Student: The target is an N-acetyltransferase from Actinomycetes, with this sequence: MTGMSTGNSEIQVSNNEDESRYTASLDGESAGVAVYERSGDTIVFTHTVVDEDVEGHGVGSTLVRYALDDARTQHLTVVPKCEFVAAFIADHPEYQDLVG

The starting minibinder is: MREEILEFARRERDKPKPVRFFEEFTALLRSLGFSPSDASLLATRGINGSAKTYGESSVSEREFEELVDELIARQ

Here is the predicted structure of the unmutated complex.
């Protein structure tokens, strides 16, 4: 059945482990990255870049939520050196138990 | 390799998609033998300072060139 409804913009997030970053795509185009450094059971989020022309679509929030959920699944301790990730955790206390 | 890195950054950093710049620049740097962490460091420091980034601000062109030279020397 072909799509009779117009789709909303879709954000897809994946972990590019070879490049040590999470990538968020909006409608198939990369629009956000969250760079990390992994050491043992610790993941340090160092940088976040989000294209400004997609700000109203929640790319940054979706990216960080995915990354933190993934870190929880992997039983990692999170060090939020990036201020975007740190602010997200402050606003979403359910992730505070991950912080090292 | 130095001039290739600097020319890419100067040509591409002012284009409107900072995430595309980041990904393309890291891909170039990886092909030149830089580690993921060094490629990401250079790419974040090469982004135009008016672009929306978090974790560190852009640096002066001189400071960027010094970082390139430092990282090349450590390969």

All the structures and binding outcomes we discuss are computed predictions, not measurements.

The first variant is Val19Gln/Lys52Thr. In the binder's second helix, Val19 nestles against target Ser30, Ala31, Gly32, Val49, Val50 and Asp51, with a backbone hydrogen bond to Asp51. Binder loop residue Lys52 touches target Glu52 and pairs with Glu55. Is the variant predicted to retain less affinity than the starting design?

Tutor: Yes, it retains less, so the starting design remains our template. Gln19 hydrogen-bonds to target Ser30 but leaves Val49, Val50 and Asp51, while Thr52 trades the glutamates for hydrogen bonds to target Val50. Binder Lys17 and Arg20 also lose their salt bridges. Either mutation could be responsible.

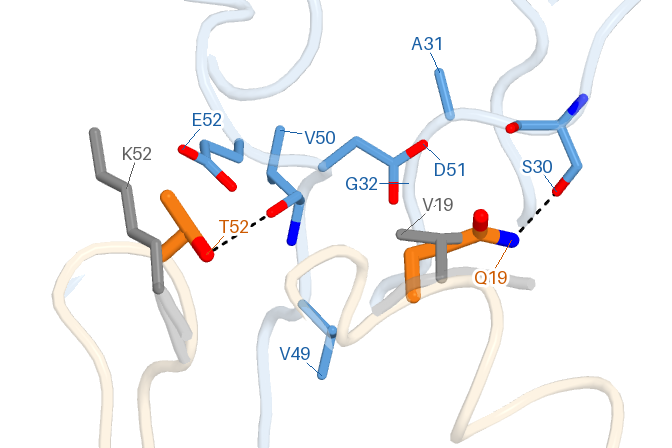
Val19Gln/Lys52Thr, with old side chains in gray, new ones in orange, and target Ser30 to Gly32 and Val49 to Glu52 in blue. The close-ups each come from a single predicted structure, whose polar contacts are dashed; only those that persist from model to model count as bonds in the text.

Student: Binder Lys17, in a loop, forms a salt bridge with target Asp53. Does Lys17Ser outperform the template in predicted binding?

Tutor: No, they perform about alike, and we keep Lys17. Ser17 hydrogen-bonds to target Asp51 instead, so one polar contact may roughly compensate for the other.

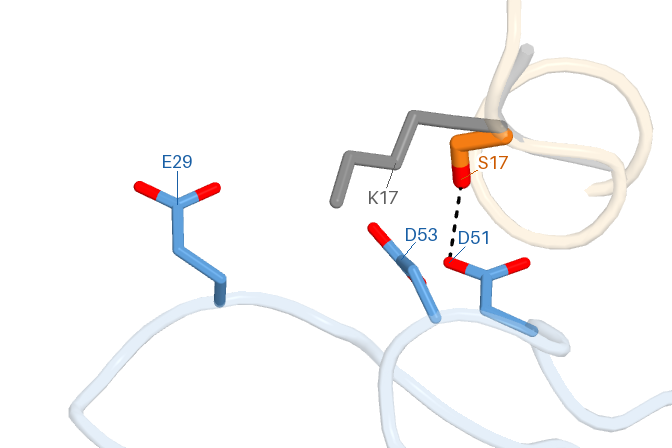
Lys17Ser beside target Glu29, Asp51 and Asp53.

Student: Pro18, early in the binder's second helix, rests against target Asp51. In which direction does Pro18Ala push modelled binding?

Tutor: Nowhere much, so the template stays. Ala18 makes a backbone hydrogen bond to target Asp51. Binder Ser40 gains contact with target Val35, while binder Val19 loses target Val50. The proline ring seems dispensable.

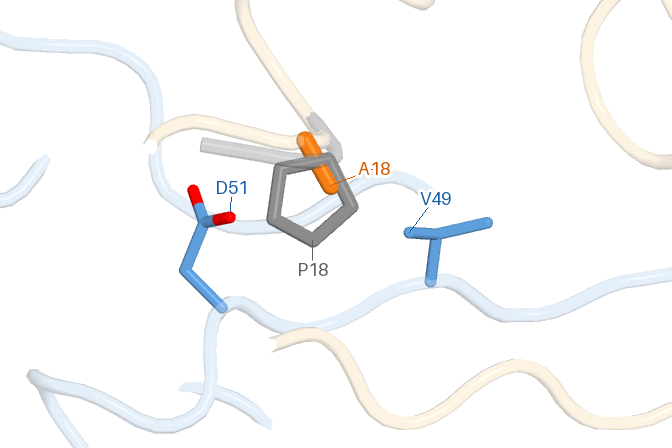
Pro18Ala with target Val49 and Asp51.

Student: Binder Arg20, in the second helix, forms a salt bridge with target Glu29, and binder loop residue Ser50 only grazes target Glu52. Is Arg20Asn/Ser50His predicted to make the binder stickier?

Tutor: No, far less sticky, and it is dropped. No reliable bound arrangement emerges, so there are no new contacts to interpret. Losing the salt bridge may hurt, as may a bulkier residue in the loop, but the effects cannot be separated.

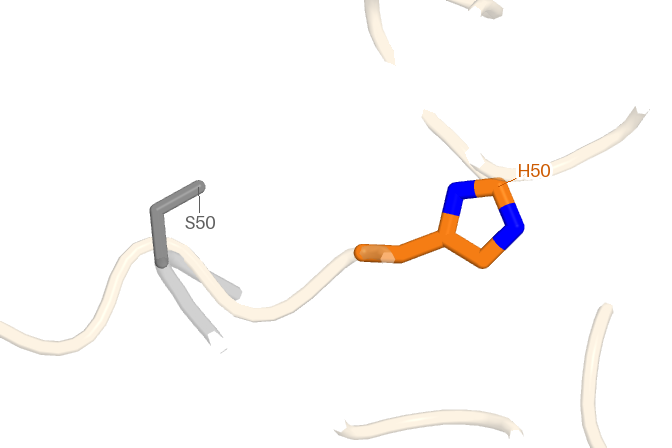
Ser50His, with the variant laid onto the template's pose and no target residue near enough to draw.

Student: Thr44, in the binder's third helix, lies against target His47. Is Thr44Val expected to retain less affinity than the template?

Tutor: No, it is expected to hold more, and it becomes the template. Val44 still meets target His47, and binder Ser40 now touches target Val35. Valine has nearly threonine's shape, with a methyl replacing the hydroxyl, so it probably offers the histidine ring a better nonpolar surface.

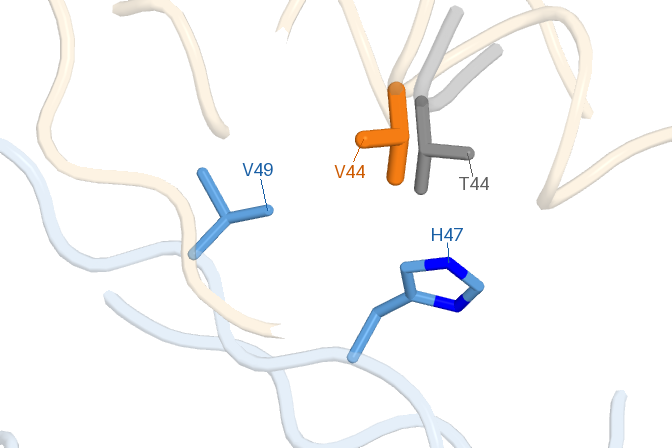
Thr44Val next to target His47 and Val49.

Student: Glu23, in the binder's second helix, hydrogen-bonds to target Ser30. Does Glu23Asp outperform the new template in computed binding?

Tutor: No, it underperforms and is set aside. Asp23 keeps both the charge and the hydrogen bond to target Ser30. The side chain is shorter, but the contacts don't explain the loss.

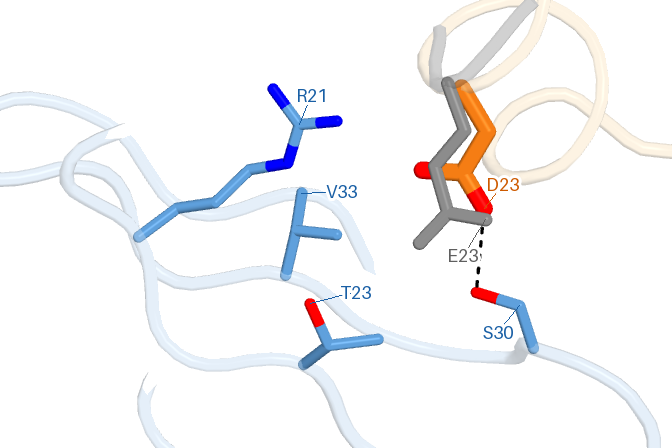
Glu23Asp among target Arg21, Thr23, Ser30 and Val33.

Student: Phe22, in that same binder helix, sits against target Arg21, Val33 and Val35, while binder Val44 meets target His47. In which direction does Phe22Asn/Val44Ala push predicted binding?

Tutor: Sharply downward, so neither mutation is kept. The variant cannot be placed on the target with confidence. Both mutations remove nonpolar surface, a plausible cause, though this pair cannot tell us which matters more.

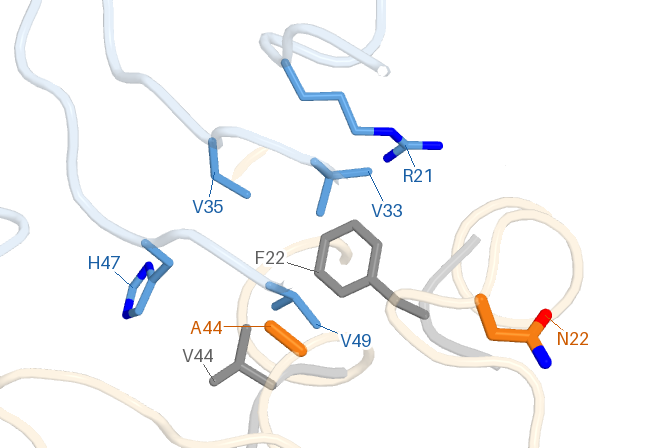
Phe22Asn/Val44Ala laid onto the template's pose, with target Arg21, Val33, Val35, His47 and Val49.

Student: Phe22Ile alone replaces the ring touching target Arg21, Val33 and Val35 with a branched hydrophobic group. Is it likely to make the binder stickier?

Tutor: No, the prediction is less sticky, and Phe22 stays. Ile22 contacts target Val49 instead of the ring's partners. Binder Pro18 and Thr26 gain some packing, while binder Val19, Arg30 and Ser40 lose some. Hydrophobicity alone seems insufficient; the ring's reach and flat shape may matter.

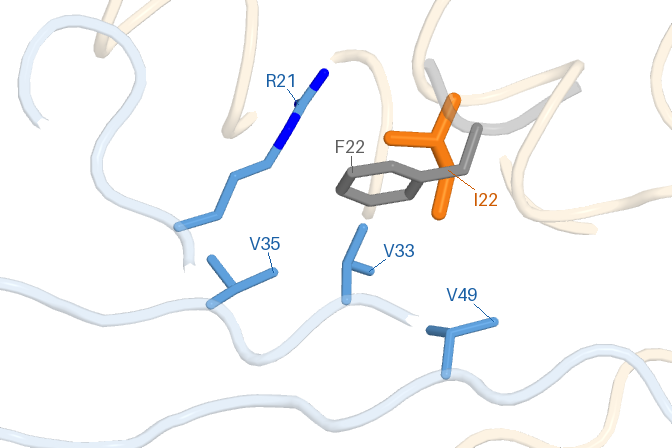
Phe22Ile with target Arg21, Val33, Val35 and Val49.

Student: Val19Met/Phe22Glu changes that ring together with the valine lying against target Ser30 to Gly32 and Val49 to Asp51. Does it retain less modelled affinity than the template?

Tutor: Yes, far less, and it is discarded. Met19 reaches target Val33 but loses Val50 and the backbone bond to Asp51. Glu22 forms a salt bridge with target Arg21 but gives up the ring's packing. Binder Lys17, Thr26 and Gly55 lose polar contacts, though binder Ser37 gains one with target Glu37. The gains apparently cannot offset the combined disruption.

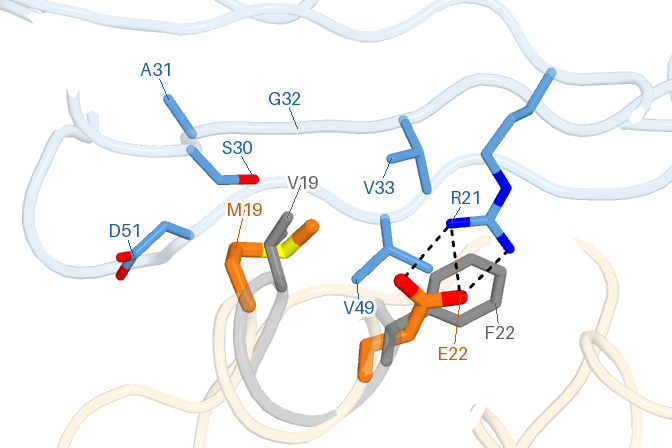
Val19Met/Phe22Glu with target Arg21, Ser30 to Val33, Val49 and Asp51.

Student: Phe22Met puts a flexible hydrophobic chain where the ring meets target Arg21, Val33 and Val35. Is it predicted to outperform the template at binding?

Tutor: No, it underperforms, leaving the template unchanged. Met22 touches target Val33 and Val49 but misses Arg21 and Val35, and several contacts shift elsewhere. Like isoleucine, methionine seems unable to cover the patch as phenylalanine does.

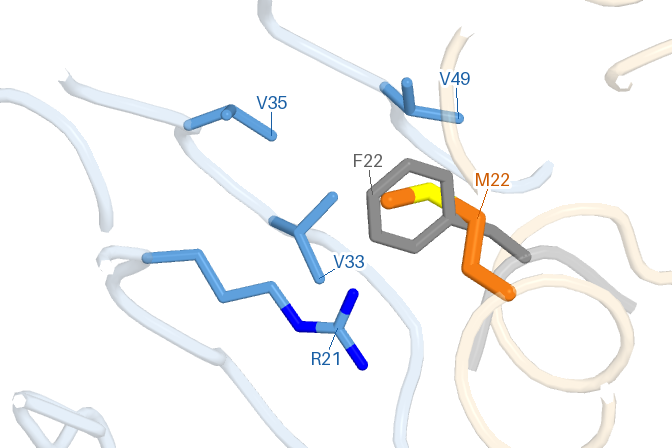
Phe22Met near target Arg21, Val33, Val35 and Val49.

Student: Val19Phe enlarges the binder residue lying against target Ser30 to Gly32 and Val49 to Asp51. Which way does it push computed binding?

Tutor: Steeply downward, so Val19 stays. Phe19 touches the same target residues plus Val33, but the backbone hydrogen bond to Asp51 disappears. Binder Lys17 and Lys52 lose their salt bridges, and binder Phe22 loses target Val35. The larger ring may wedge the surfaces apart, spoiling neighboring contacts.

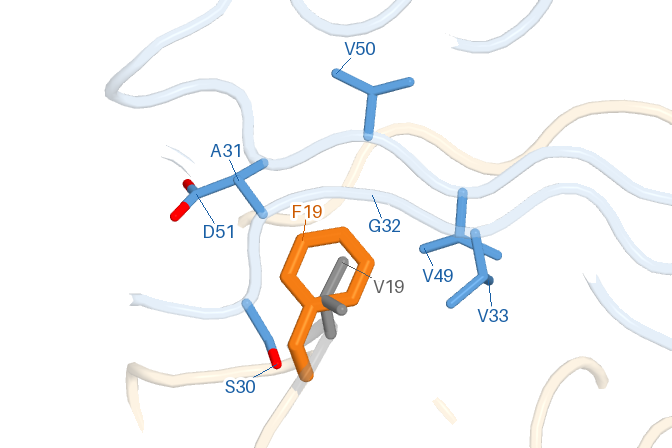
Val19Phe against target Ser30 to Val33 and Val49 to Asp51.

Student: In the current template, binder Pro18 just brushes target Asp51, and binder Glu23 hydrogen-bonds to target Ser30. Is Pro18Ile/Glu23Gly expected to make the binder stickier?

Tutor: No, less sticky, and neither is carried forward. Ile18 lies against target Val49 and Asp51, with a backbone hydrogen bond to the latter. Gly23 loses the bond to target Ser30 and scarcely reaches Arg21. Glycine removes a side chain and tends to destabilize helices, which could outweigh the added packing, but its effect isn't isolated.

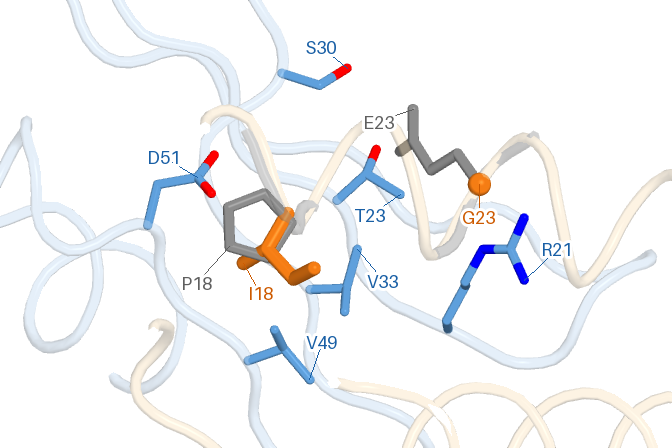
Pro18Ile/Glu23Gly with target Arg21, Ser30, Val49 and Asp51.

Student: Pro18His/Phe22Glu changes the proline brushing target Asp51 and the ring covering target Arg21, Val33 and Val35. Does it retain less predicted affinity than the template?

Tutor: Yes, much less, so the template stands. His18 makes a backbone hydrogen bond to target Asp51, and Glu22 again pairs with target Arg21. Binder Thr26 loses its bond to that arginine, and binder Arg30 and Pro36 lose packing against target Glu19. Both Glu22 variants fare badly, suggesting that a salt bridge cannot replace the ring, although each carries another mutation.

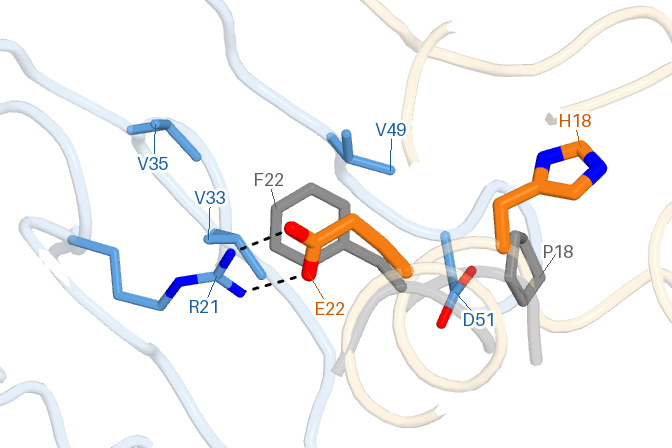
Pro18His/Phe22Glu with target Arg21, Val33, Val35, Val49 and Asp51.

Student: Binder Ile47, in a loop, leans on target Val49. Does Ile47Gln outperform the template in modelled binding?

Tutor: Yes, it does, and Gln47 joins Val44 in the template. Gln47 only skims target Val49. Binder Lys17 switches its salt bridge from target Asp53 to Glu29, and binder Lys52 loses its bridge to target Glu55. These contacts offer no clear explanation for the gain.

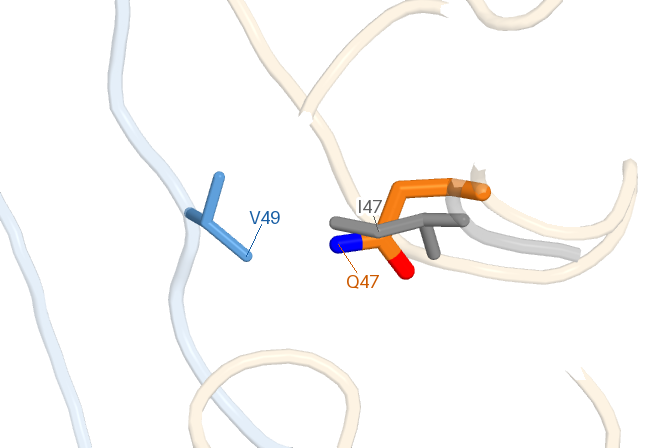
Ile47Gln beside target Val49.

Student: Binder loop residue Pro16 has no lasting contact with the target, while binder Glu23 hydrogen-bonds to target Ser30. In which direction does Pro16Leu/Glu23Leu push predicted binding?

Tutor: Upward, and both mutations enter the template. Leu16 likewise makes no steady contact, while Leu23 gives up the hydrogen bond and settles against target Arg21. Binder Lys17 returns from target Glu29 to Asp53 and also touches Asp51. Leucine may suit the hydrocarbon stretch of the arginine, but removing proline could also let the loop adjust, so neither gets sole credit.

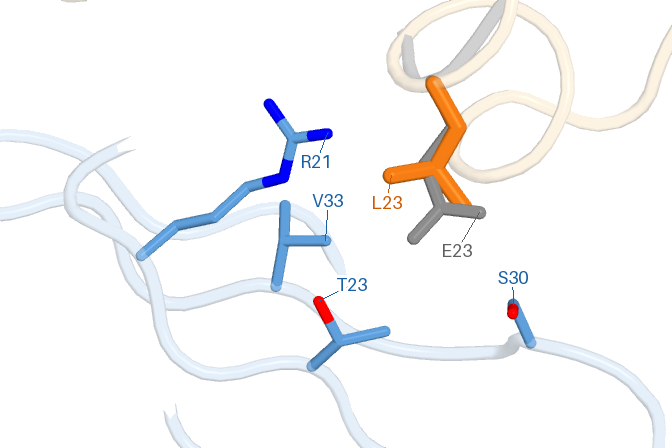
Glu23Leu among target Arg21, Thr23, Ser30 and Val33.

Student: Phe22Tyr adds a hydroxyl to the binder ring resting on target Arg21, Val33 and Val35. Is it likely to make the binder stickier?

Tutor: No, it is predicted to be far less sticky, so Phe22 remains. Tyr22 keeps the same partners. However, binder Ser40 leaves target Val35 and hydrogen-bonds to target His47, while binder Glu56 loses its bond to that histidine. The hydroxyl may be costly to bury or may disturb nearby polar contacts.

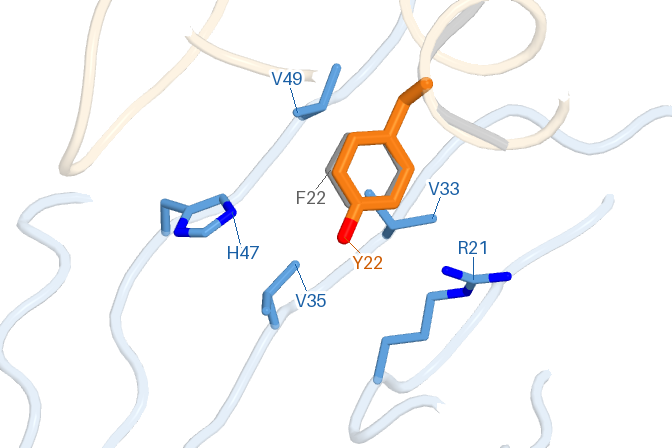
Phe22Tyr with target Arg21, Val33, Val35, His47 and Val49.

Student: In a binder loop, Thr53 touches target Val49, and the backbone of binder Gly55 hydrogen-bonds to target Glu83. Does Thr53Phe/Gly55Ser retain less computed affinity than the template?

Tutor: Yes, it retains less and is not adopted. Phe53 touches target Phe84 and bonds backbone to backbone with Val50. Ser55 hydrogen-bonds to target Thr46, His47 and Thr48 and touches Cys82. Between them, however, binder Tyr54 loses its packing and backbone pairing with target Thr48. The loop may have traded a good fit for a more strained one, through either mutation or both.

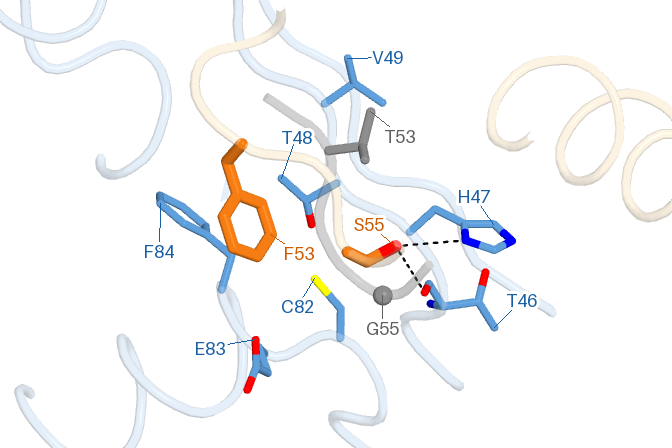
Thr53Phe/Gly55Ser with target Thr46 to Val49 and Cys82 to Phe84.

Student: Which design comes out best overall?

Tutor: The one carrying Pro16Leu/Glu23Leu/Thr44Val/Ile47Gln. It is predicted to bind far better than the starting design, and its interface is modelled with confidence. Its sequence is: MREEILEFARRERDKLKPVRFFLEFTALLRSLGFSPSDASLLAVRGQNGSAKTYGESSVSEREFEELVDELIARQ

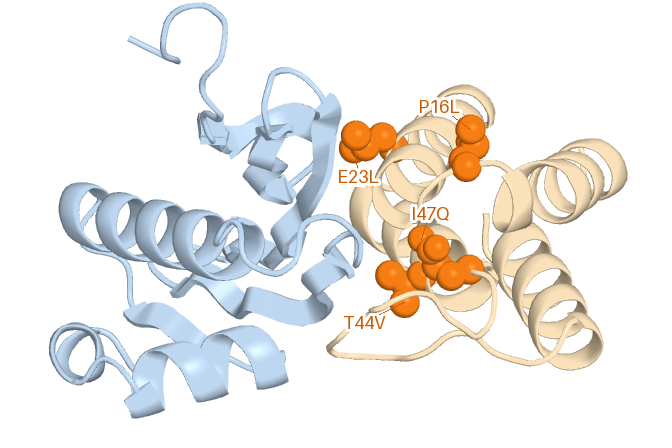
The whole final complex, with the target in pale blue, the binder in pale orange and the side chains that differ from the start as orange spheres.

Student: What does this target want from a binder?

Tutor: The predictions favor closely fitted nonpolar side chains against the target's strands. Binder position 19 suits a compact valine, touching target Ser30 to Gly32 and Val49 to Asp51 while its backbone bonds to Asp51. Position 22 suits phenylalanine, spanning target Arg21, Val33 and Val35. Valine is favored over threonine at 44, against target His47. Leucine at 23, against target Arg21, is favored together with leucine at 16, and glutamine is favored at 47 for unclear reasons.

Around that center, the best design keeps binder Lys17, Arg20, Arg30 and Lys52 paired with target Asp53, Glu29, Glu19 and Glu55, respectively, although serine does about as well at 17. Binder Lys52 and Tyr54 also pair their backbones with target Val50 and Thr48.

The predictions argue against a bulky ring at binder position 19, aspartate at 23, and isoleucine, methionine or even tyrosine at 22. Paired mutations also counsel caution with polar residues at 19 or 22, glycine at 23, and changes flanking Tyr54. Overall, they favor preserving the central packing and backbone hydrogen bonds over adding contacts at their expense.